# Shaping an antibody to a fonio protein

A tryptophan, the largest of the amino acid side chains, sits on a helix near a tyrosine-rich tail. Both belong to our target, a bifunctional inhibitor/plant lipid transfer protein/seed storage helical domain-containing protein from fonio, Digitaria exilis.

Target sequence: MMTTRGFLQVLVFGLVFTMFTIDQTWGEPDCYREKALVREHCMESITRKGDYVRPSEACCHMVDQSDMTCICRNITLEDEKEISVAKFLWVAINCEKPVESGTECGSKYLYDAFL

Starting antibody Fv: VH: QVQLVQSGAEVKKPGASVKVSCKASGYNFTDYGISWVRQAPGQGLEWMGVIRPGGNPEYAQKLQGRVTMTTDTSTSTAYMELRSLRSDDTAVYYCARDINFSMGVWGQGTTVTVSS VL: DIQMTQSPSSLSASVGDRVTITCRASEDVDIELSWYQQKPGKAPKLLIYAAQFLHTGVPSRFSGSGSGTDFTLTISSLQPEDFATYYCQQSDKGYTFGQGTKLEIK

Backbone model:
Amino acid sequence: MMTTRGFLQVLVFGLVFTMFTIDQTWGEPDCYREKALVREHCMESITRKGDYVRPSEACCHMVDQSDMTCICRNITLEDEKEISVAKFLWVAINCEKPVESGTECGSKYLYDAFL
Amino acid sequence: QVQLVQSGAEVKKPGASVKVSCKASGYNFTDYGISWVRQAPGQGLEWMGVIRPGGNPEYAQKLQGRVTMTTDTSTSTAYMELRSLRSDDTAVYYCARDINFSMGVWGQGTTVTVSS
Amino acid sequence: DIQMTQSPSSLSASVGDRVTITCRASEDVDIELSWYQQKPGKAPKLLIYAAQFLHTGVPSRFSGSGSGTDFTLTISSLQPEDFATYYCQQSDKGYTFGQGTKLEIK
């Protein structure tokens, strides 16, 4: 049976770890809003239809304010019916905020050599 | 002044191994991947694999099991080792800096000849 | 692996001609397509990335287009220095080069 001191240490450590994990992912509630805003202002550049169009200033403004890695993790297969992950990644690059390598972005995995 | 400089030509016998070096200068070595591409005499380009310094390599399926790619960040040098050489491994081997799915900077090439 | 097929395998053209080279992928690679130029005894040079964008220093007579499976490299007015072999390369799943297109002076 865990002692009172051992229980408190486990509880405190668990709370600190949980807060750290929440802090590292705190953008996920805002990330869903950020995903919607990036989609709204960048759709011309990220649509699966037609050629890639370089992002507008308005699009890059939204990208600059967004956690693009978090958005990547929240691109669903349904989203990919209308949104190109490849174009999304190029938008991030062209807005000077590339998604980190090793990130799963929608159905696409970014290999270690991709920056 | 970004530059990739490769080790010199090699002549090997079938069954041996070869290790080609690629020394980078003029940029932060750890920021980009290094791809390896080979070209047999009179043939097209064949991608062999890619490695980011400090990361795991990805190899072309055809070469899986025979190739090892490594880096030494202290010397800004990438290495490609190809084992169990065959005569059809005779080629020029290139390293290239991999930026955003493309290879904008290339080494001068290393000729590897595999003959009995 | 994704197969990349270039057409034509070779062609002859004159200075000033408009030249078109195509590249077809065996499956959808979206816009992850690059074009390279290679002269004998030299390393390849990047011309086009993301299907349509010129790499730094590439003359504006070069252009690229396409998405999905069908891609085109166009040289609007061929110059003497453009006689070379051209390769397309997909980067969607690993990297695969096309077999090359040799452009020769007529």
């Amino acid at each position: 049976m865990m002692t009172t001191r051992g229980f408190l240490q486990v509880l405190v450590f668990g709370l600190v770890f949980t807060m750290f994990t929440i802090d590292q992912t705190w953008g996920e509630p805002d990330c869903y809003r950020e995903k919607a805003l990036v989609r709204e202002h960048c759709m011309e550049s990220i649509t699966r239809k037609g050629d890639y169009v370089r992002p507008s200033e308005a699009c890059c403004h939204m990208v600059d304010q967004s956690d693009m890695t978090c958005i990547c993790r929240n691109i669903t297969l349904e989203d990919e019916k209308e949104i190109s992950v490849a174009k999304f990644l190029w938008v991030a690059i062209n807005c000077e905020k590339p998604v980190e390598s090793g990130t799963e972005c929608g159905s696409k995995y970014l290999y270690d050599a991709f920056l | 002044q970004v530059q990739l400089v490769q080790s010199g030509a090699e002549v090997k016998k079938p069954g041996a191994s070869v290790k080609v070096s690629c020394k980078a200068s003029g940029y932060n070595f750890t920021d980009y991947g290094i791809s390896w591409v080979r070209q047999a005499p009179g043939q097209g380009l064949e991608w062999m694999g890619v490695i980011r310094p400090g990361g795991n390599p990805e190899y072309a399926q055809k070469l899986q099991g025979r190739v090892t790619m490594t880096t030494d960040t202290s010397t800004s040098t990438a290495y490609m080792e190809l084992r169990s050489l065959r005569s059809d491994d005779t080629a020029v081997y290139y390293c290239a800096r991999d930026i955003n799915f493309s290879m904008g900077v290339w080494g001068q090439g290393t000729t590897v000849t595999v003959s009995s | 692996d994704i197969q990349m097929t270039q057409s034509p395998s070779s062609l002859s053209a004159s200075v000033g001609d408009r030249v078109t080279i195509t590249c077809r992928a065996s499956e959808d690679v979206d816009i992850e397509l690059s074009w390279y130029q290679q002269k004998p005894g030299k390393a390849p040079k990047l011309l086009i990335y993301a299907a349509q964008f010129l790499h730094t220093g590439v003359p504006s007579r070069f252009s690229g287009s396409g998405s999905g499976t069908d891609f085109t490299l166009t040289i609007s007015s061929l110059q003497p220095e453009d006689f070379a072999t051209y390769y397309c390369q997909q980067s969607d799943k690993g990297y695969t080069f096309g077999q090359g297109t040799k452009l020769e002076i007529k």

Nothing here has been made or tested; all structures and binding effects are computed.

H: and L: mark the antibody's heavy and light chains, each numbered sequentially, and target residues have no prefix. Each round is compared with the parent sequence, the best design so far. The first parent has no reliably predicted pose.

## Round 1

Problem: What is the predicted effect of H:R52T + H:E58V + L:D30Y on binding?

Solution: Negative, so the parent stays. The changes remove charges from CDR-H2 and CDR-L1, but neither design docks convincingly, so contacts cannot explain the result.

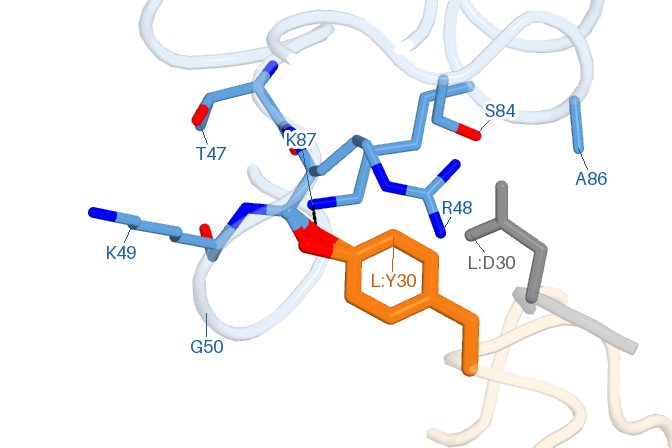
L:D30Y near R48, S84 and K87, with the old side chain gray, the new one orange and target residues blue. Throughout, dashed lines are the polar contacts of just the one model drawn; only those that persist from model to model count as bonds in the text.

## Round 2

Problem: Is H:G33Y + L:I31D predicted to favor or disfavor binding?

Solution: It disfavors binding and is dropped. CDR-H1 gains a bulky ring and CDR-L1 trades a hydrophobic side chain for an acid, again with no trustworthy pose to interpret.

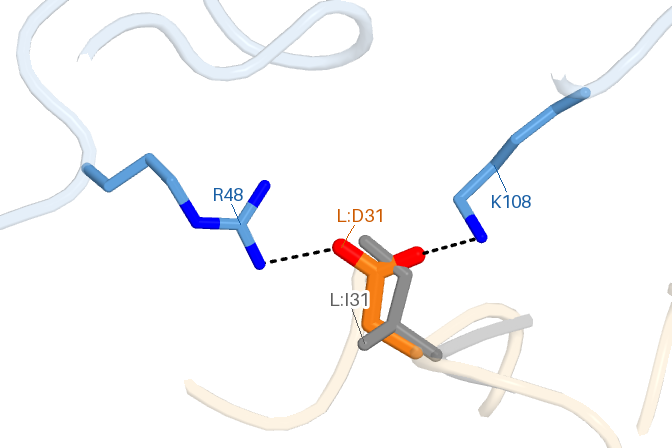
L:I31D near R48 and K108, with the old binder laid onto the new pose.

## Round 3

Problem: True or false: H:I99K + H:N100P + L:E32L would favor binding in the model?

Solution: True, and this becomes the parent. A credible pose appears. In CDR-H3, H:K99 rests against L115 and H:P100 against Y111, A113 and F114. In CDR-L1, L:L32 meets A86, a nonpolar neighbor that plausibly suits leucine better than glutamate. The changes share the credit.

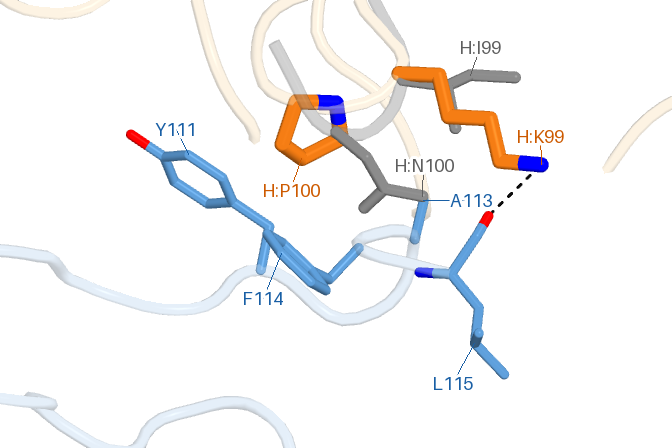
H:N100P + H:I99K near Y111, A113, F114 and L115, with the old binder laid onto the new pose.

## Round 4

Problem: Does H:D31Y + L:I31D + L:A50Y leave predicted binding unchanged?

Solution: No, it falls sharply, and we keep the parent. The pose becomes unreliable. Removing H:D31 should relieve repulsion with D112, but L:I31 was lying against A86 and K87, and L:A50 in CDR-L2 against W90. An acid and a large ring may fit those spots poorly.

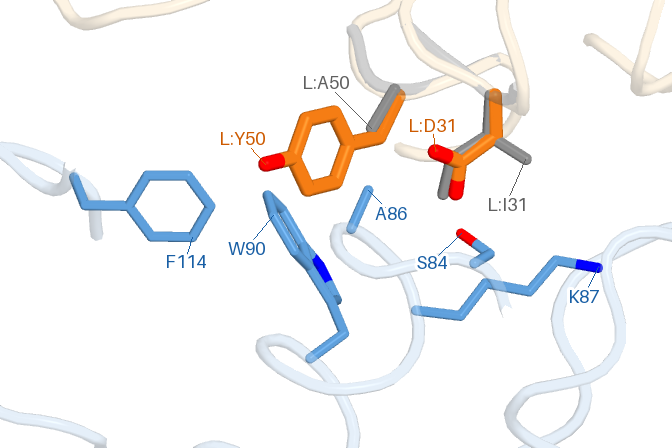
L:I31D + L:A50Y near A86, K87 and W90, with the variant laid onto the earlier pose.

## Round 5

Problem: Does H:E58Q + H:D98L weaken or strengthen the predicted association?

Solution: It strengthens it, giving a new parent. Neither acid had a stable contact. Now H:L98 in CDR-H3 nestles against Y111 and D112, while H:Q58 grazes Y111. The pose shifts, bringing H:V50 to Y111 and H:F101 to L89, though L:Q52 leaves Y52. Neutral side chains probably make better neighbors for the acidic D112.

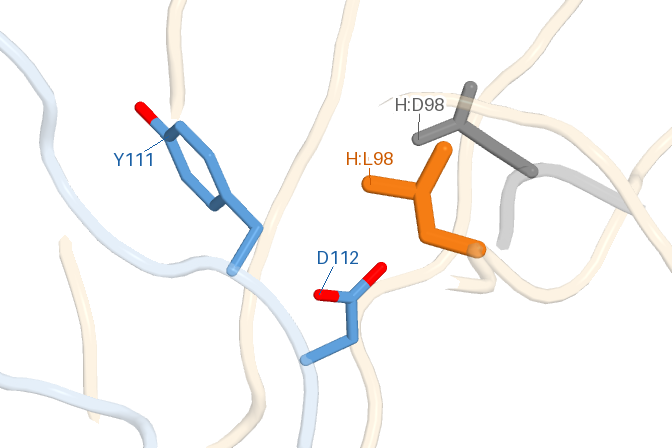
H:D98L beside Y111 and D112.

## Round 6

Problem: What is the predicted effect of H:R52N + L:I31G?

Solution: Negative, so the parent stands. H:R52 hydrogen-bonded to S101 and touched G102 and Y111, whereas asparagine only skims the surface. Glycine gives up L:I31's contact with K87. A new salt bridge from L:D30 to K108 apparently cannot make up for the thinner packing.

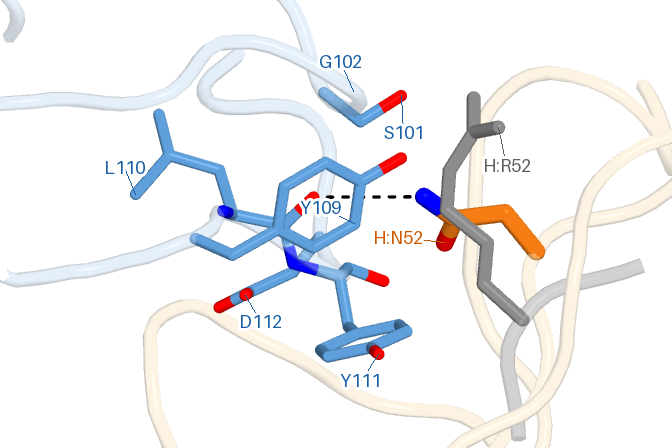
H:R52N near S101, G102 and Y111.

## Round 7

Problem: Does the model favor or disfavor binding with H:L98I + L:D30N + L:L32Y?

Solution: It strongly disfavors it, and the changes are discarded. No dependable pose remains. Asparagine cannot reproduce L:D30's salt bridge to R48, and the replacements reshape the leucines touching Y111 and A86. Any of these could be responsible.

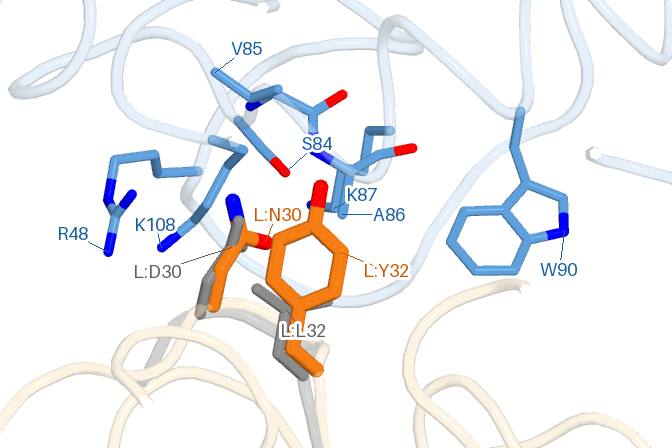
L:D30N + L:L32Y near R48, S84 and A86, with the variant laid onto the earlier pose.

## Round 8

Problem: True or false: H:G33I + L:D92R is predicted to favor binding?

Solution: False; it disfavors binding, and the parent stays. The pose shifts, and H:I33 touches F114 in place of glycine's backbone hydrogen bond with Y111. In CDR-L3, arginine leans on Y109 but forfeits L:D92's salt bridge to K108, a lysine that should prefer an acidic partner.

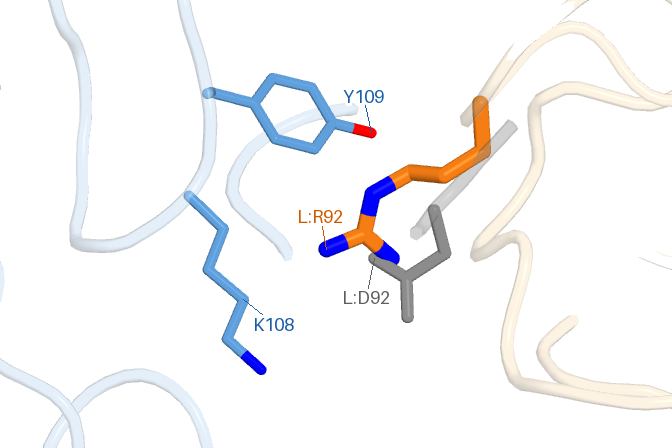
L:D92R beside K108 and Y109.

## Round 9

Problem: Is predicted binding unchanged by H:D31S + H:G104P + L:F53E?

Solution: No, it rises, and all three carry forward. L:F53 in CDR-L2 lay against Y52; glutamate instead pairs with R54 and hydrogen-bonds to W90. H:S31 keeps the backbone bond to A113 while shedding a negative charge near the acidic tail. Position H:104, in CDR-H3, makes no lasting contact before or after, so its role is unclear.

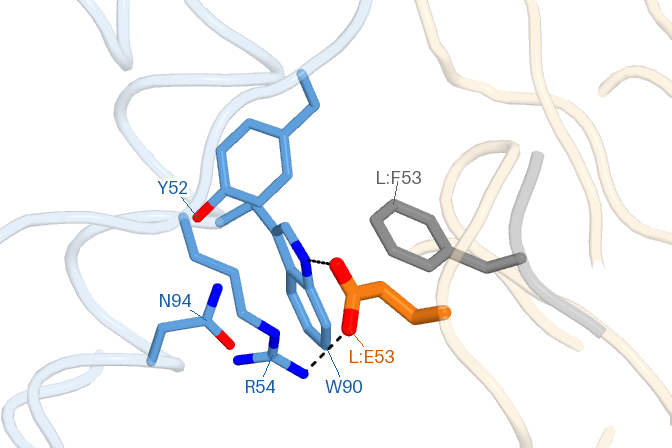
L:F53E near Y52, R54 and W90.

## Round 10

Problem: Does H:K99Y + H:F101Y + L:I31T weaken or strengthen the modelled association?

Solution: It weakens it greatly, so we keep the parent. H:Y99 touches F114 but loses lysine's bond to its backbone. H:Y101 moves from W90 to L89, L110 and D112, and L:T31 exchanges packing on A86 and K87 for a hydrogen bond to W90. CDR-H1 loses its bonds to A113 and L115, which may outweigh the new contacts.

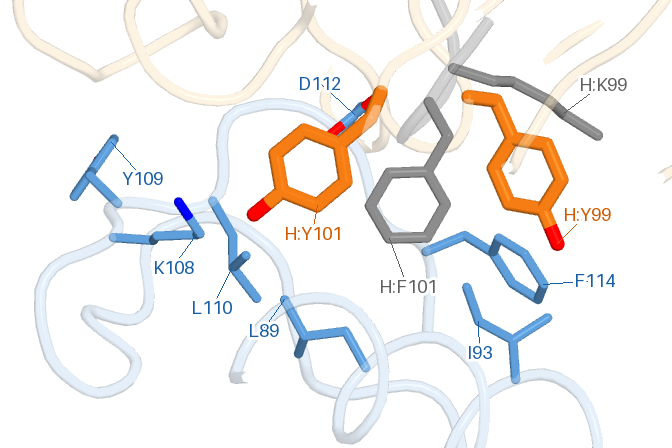
H:F101Y + H:K99Y near L89, L110, D112 and F114.

## Round 11

Problem: How does H:S31Y + H:F101M + L:D30H affect predicted binding?

Solution: Negatively, and by a wide margin, so the parent remains. The model no longer settles on a pose. The parent had H:S31 bonded to A113, H:F101 against W90, and L:D30 paired with R48 and S84. Losing the ring or the charge could matter, as could the added bulk at H:31.

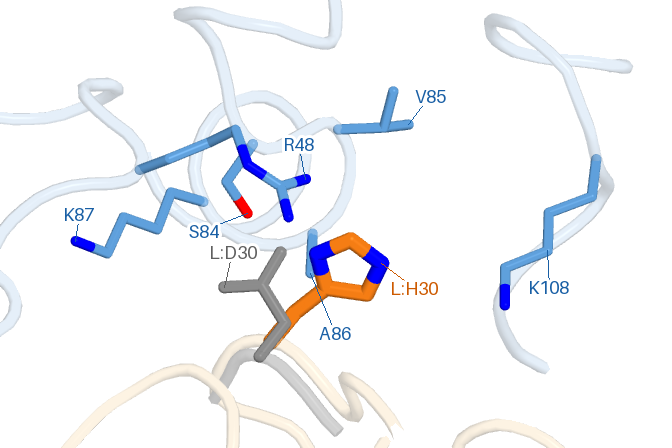
L:D30H near R48 and S84.

## Round 12

Problem: Is H:K99I + H:P100N + L:E53N expected to favor or disfavor binding?

Solution: It favors binding and becomes the parent, restoring the original H:99 and H:100. H:I99 lies against L115 instead of bonding to F114. Proline touched L110 and D112 through F114; H:N100 meets W90 and hydrogen-bonds to the backbones of A113 and L115. Unlike proline, asparagine can donate hydrogen bonds, which may suit this pose. L:N53 gives up the R54 salt bridge, so that pairing looks dispensable.

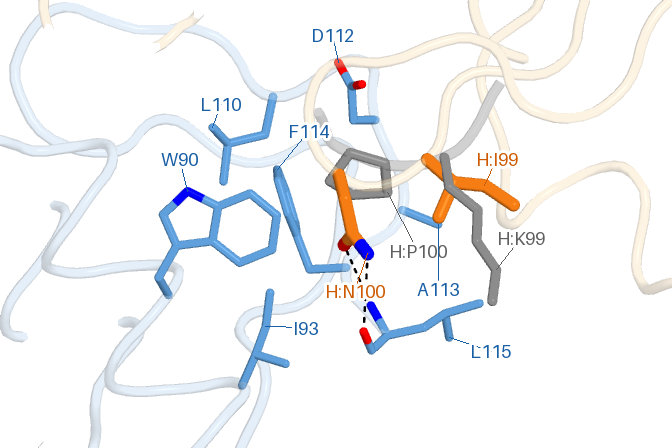
H:P100N + H:K99I near W90, A113, F114 and L115.

## Round 13

Problem: True or false: the model expects H:G33A + H:I99N + H:N100P to favor binding?

Solution: False; it strongly disfavors binding and is dropped. H:A33 and H:N99 form backbone hydrogen bonds involving D112, replacing the bond to Y111 and the packing on L115. H:P100 touches F114 but loses asparagine's bonds to A113 and L115. The grip on the tail probably suffers.

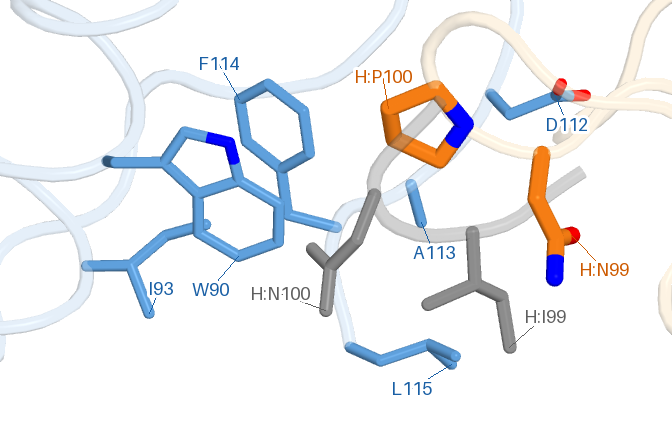
H:N100P + H:I99N near D112, A113, F114 and L115.

## Round 14

Problem: Does H:G33A + H:I99G + H:N100P leave computed binding unchanged?

Solution: No, it drops steeply, and the parent stays. H:A33 touches Y111 without glycine's hydrogen bond, H:G99 leaves L115 and only brushes D112, and H:P100 makes glancing contacts. Proline was part of round 3's gain, so its effect likely depends on its neighbors.

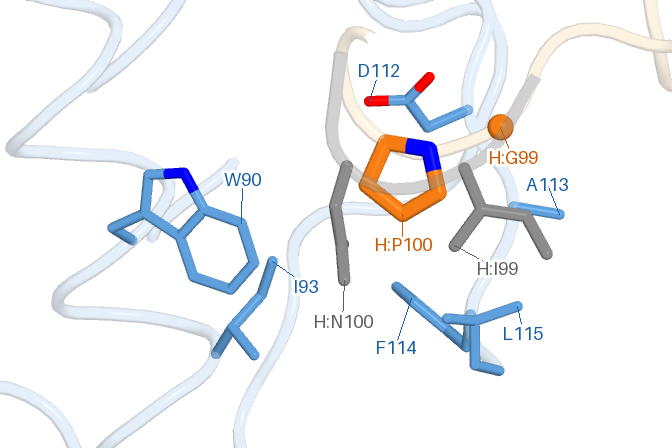
H:N100P + H:I99G near W90, D112, A113 and L115.

## Round 15

Problem: Does H:R52V + L:Y49M weaken or strengthen the predicted association?

Solution: It strengthens it, and both carry forward. Valine gives up arginine's reach to S101, G102 and Y109 but keeps Y111. The framework residue L:M49 lies against W90, as tyrosine did. H:N100 now reaches I93, and H:F101 gains L110 and D112. Compact or flexible nonpolar side chains may let CDR-H3 settle closer, though neither change is isolated.

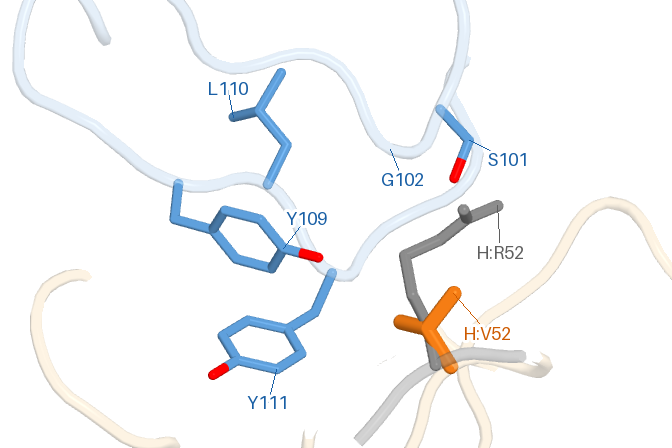
H:R52V near S101, G102, Y109 and Y111.

## Round 16

Problem: What is the computed effect of H:L98Y + L:M49D + L:Q52F?

Solution: Negative, heavily so, and the parent holds. H:Y98 keeps Y111 but loses D112 and the backbone bond to A113, which H:N100 also loses. L:D49 puts a charge against W90's ring, probably an awkward match. In CDR-L2, L:F52 still touches Y52 but lacks glutamine's hydrogen bond to its backbone.

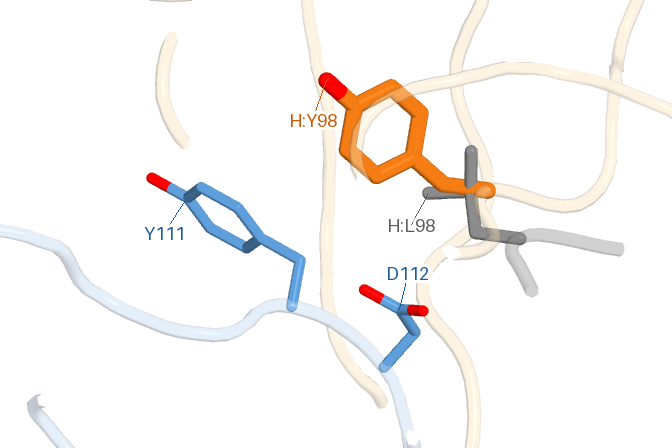
H:L98Y beside Y111 and D112.

## Round 17

Problem: Is H:I99Y + L:Q52F predicted to favor or disfavor binding?

Solution: It strongly disfavors binding and is set aside. The new rings still touch L115 and Y52, but L:Q52's hydrogen bond goes, as do those from H:L98 and H:N100 to the tail's backbone. The bulkier H:99 may push CDR-H3 out of register.

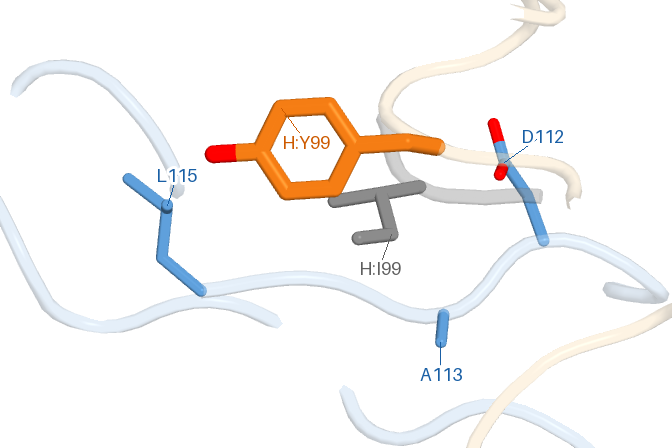
H:I99Y near D112, A113 and L115.

## What this target wants

The best design comes from round 15. It has a confidently modelled interface and is predicted to bind far better than the start, differing by H:D31S + H:R52V + H:E58Q + H:D98L + H:G104P + L:E32L + L:Y49M + L:F53N.

Final sequence: VH: QVQLVQSGAEVKKPGASVKVSCKASGYNFTSYGISWVRQAPGQGLEWMGVIVPGGNPQYAQKLQGRVTMTTDTSTSTAYMELRSLRSDDTAVYYCARLINFSMPVWGQGTTVTVSS VL: DIQMTQSPSSLSASVGDRVTITCRASEDVDILLSWYQQKPGKAPKLLIMAAQNLHTGVPSRFSGSGSGTDFTLTISSLQPEDFATYYCQQSDKGYTFGQGTKLEIK

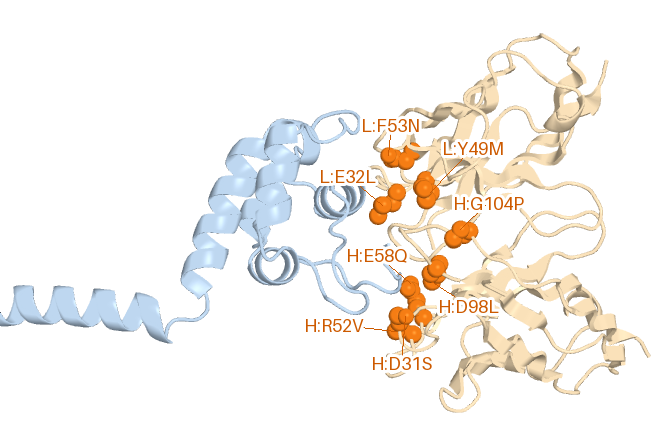
The whole final complex, with the target pale blue, the binder pale orange and side chains that differ from the start as orange spheres.

The predictions favor holding the tail, Y111 to L115, with backbone hydrogen bonds and moderate nonpolar side chains. H:G33 bonds to Y111, while H:V50, H:V52 and H:L98 surround it. H:I99 covers L115, H:N100 supplies hydrogen bonds to A113 and L115, and the aromatic H:F101 spans L89, L110 and F114.

On the helix, they favor uncharged packing: L:I31, L:M49, L:A50 and L:N53 around W90, and L:L32 against A86. Polar partners belong at the rim, with L:D30 at S84, L:Q52 at Y52, L:S67 at D51, L:Y95 at D112 and the acidic L:D92 at K108.

Changes came in groups, so the warnings are inferences. The predictions argue against an acid at H:98 or L:49, any side chain at H:33, and tyrosine at H:31, H:98 or H:99. They also discourage replacing L:D30, L:I31 or H:F101, and trading L:Q52's hydrogen bond for a ring.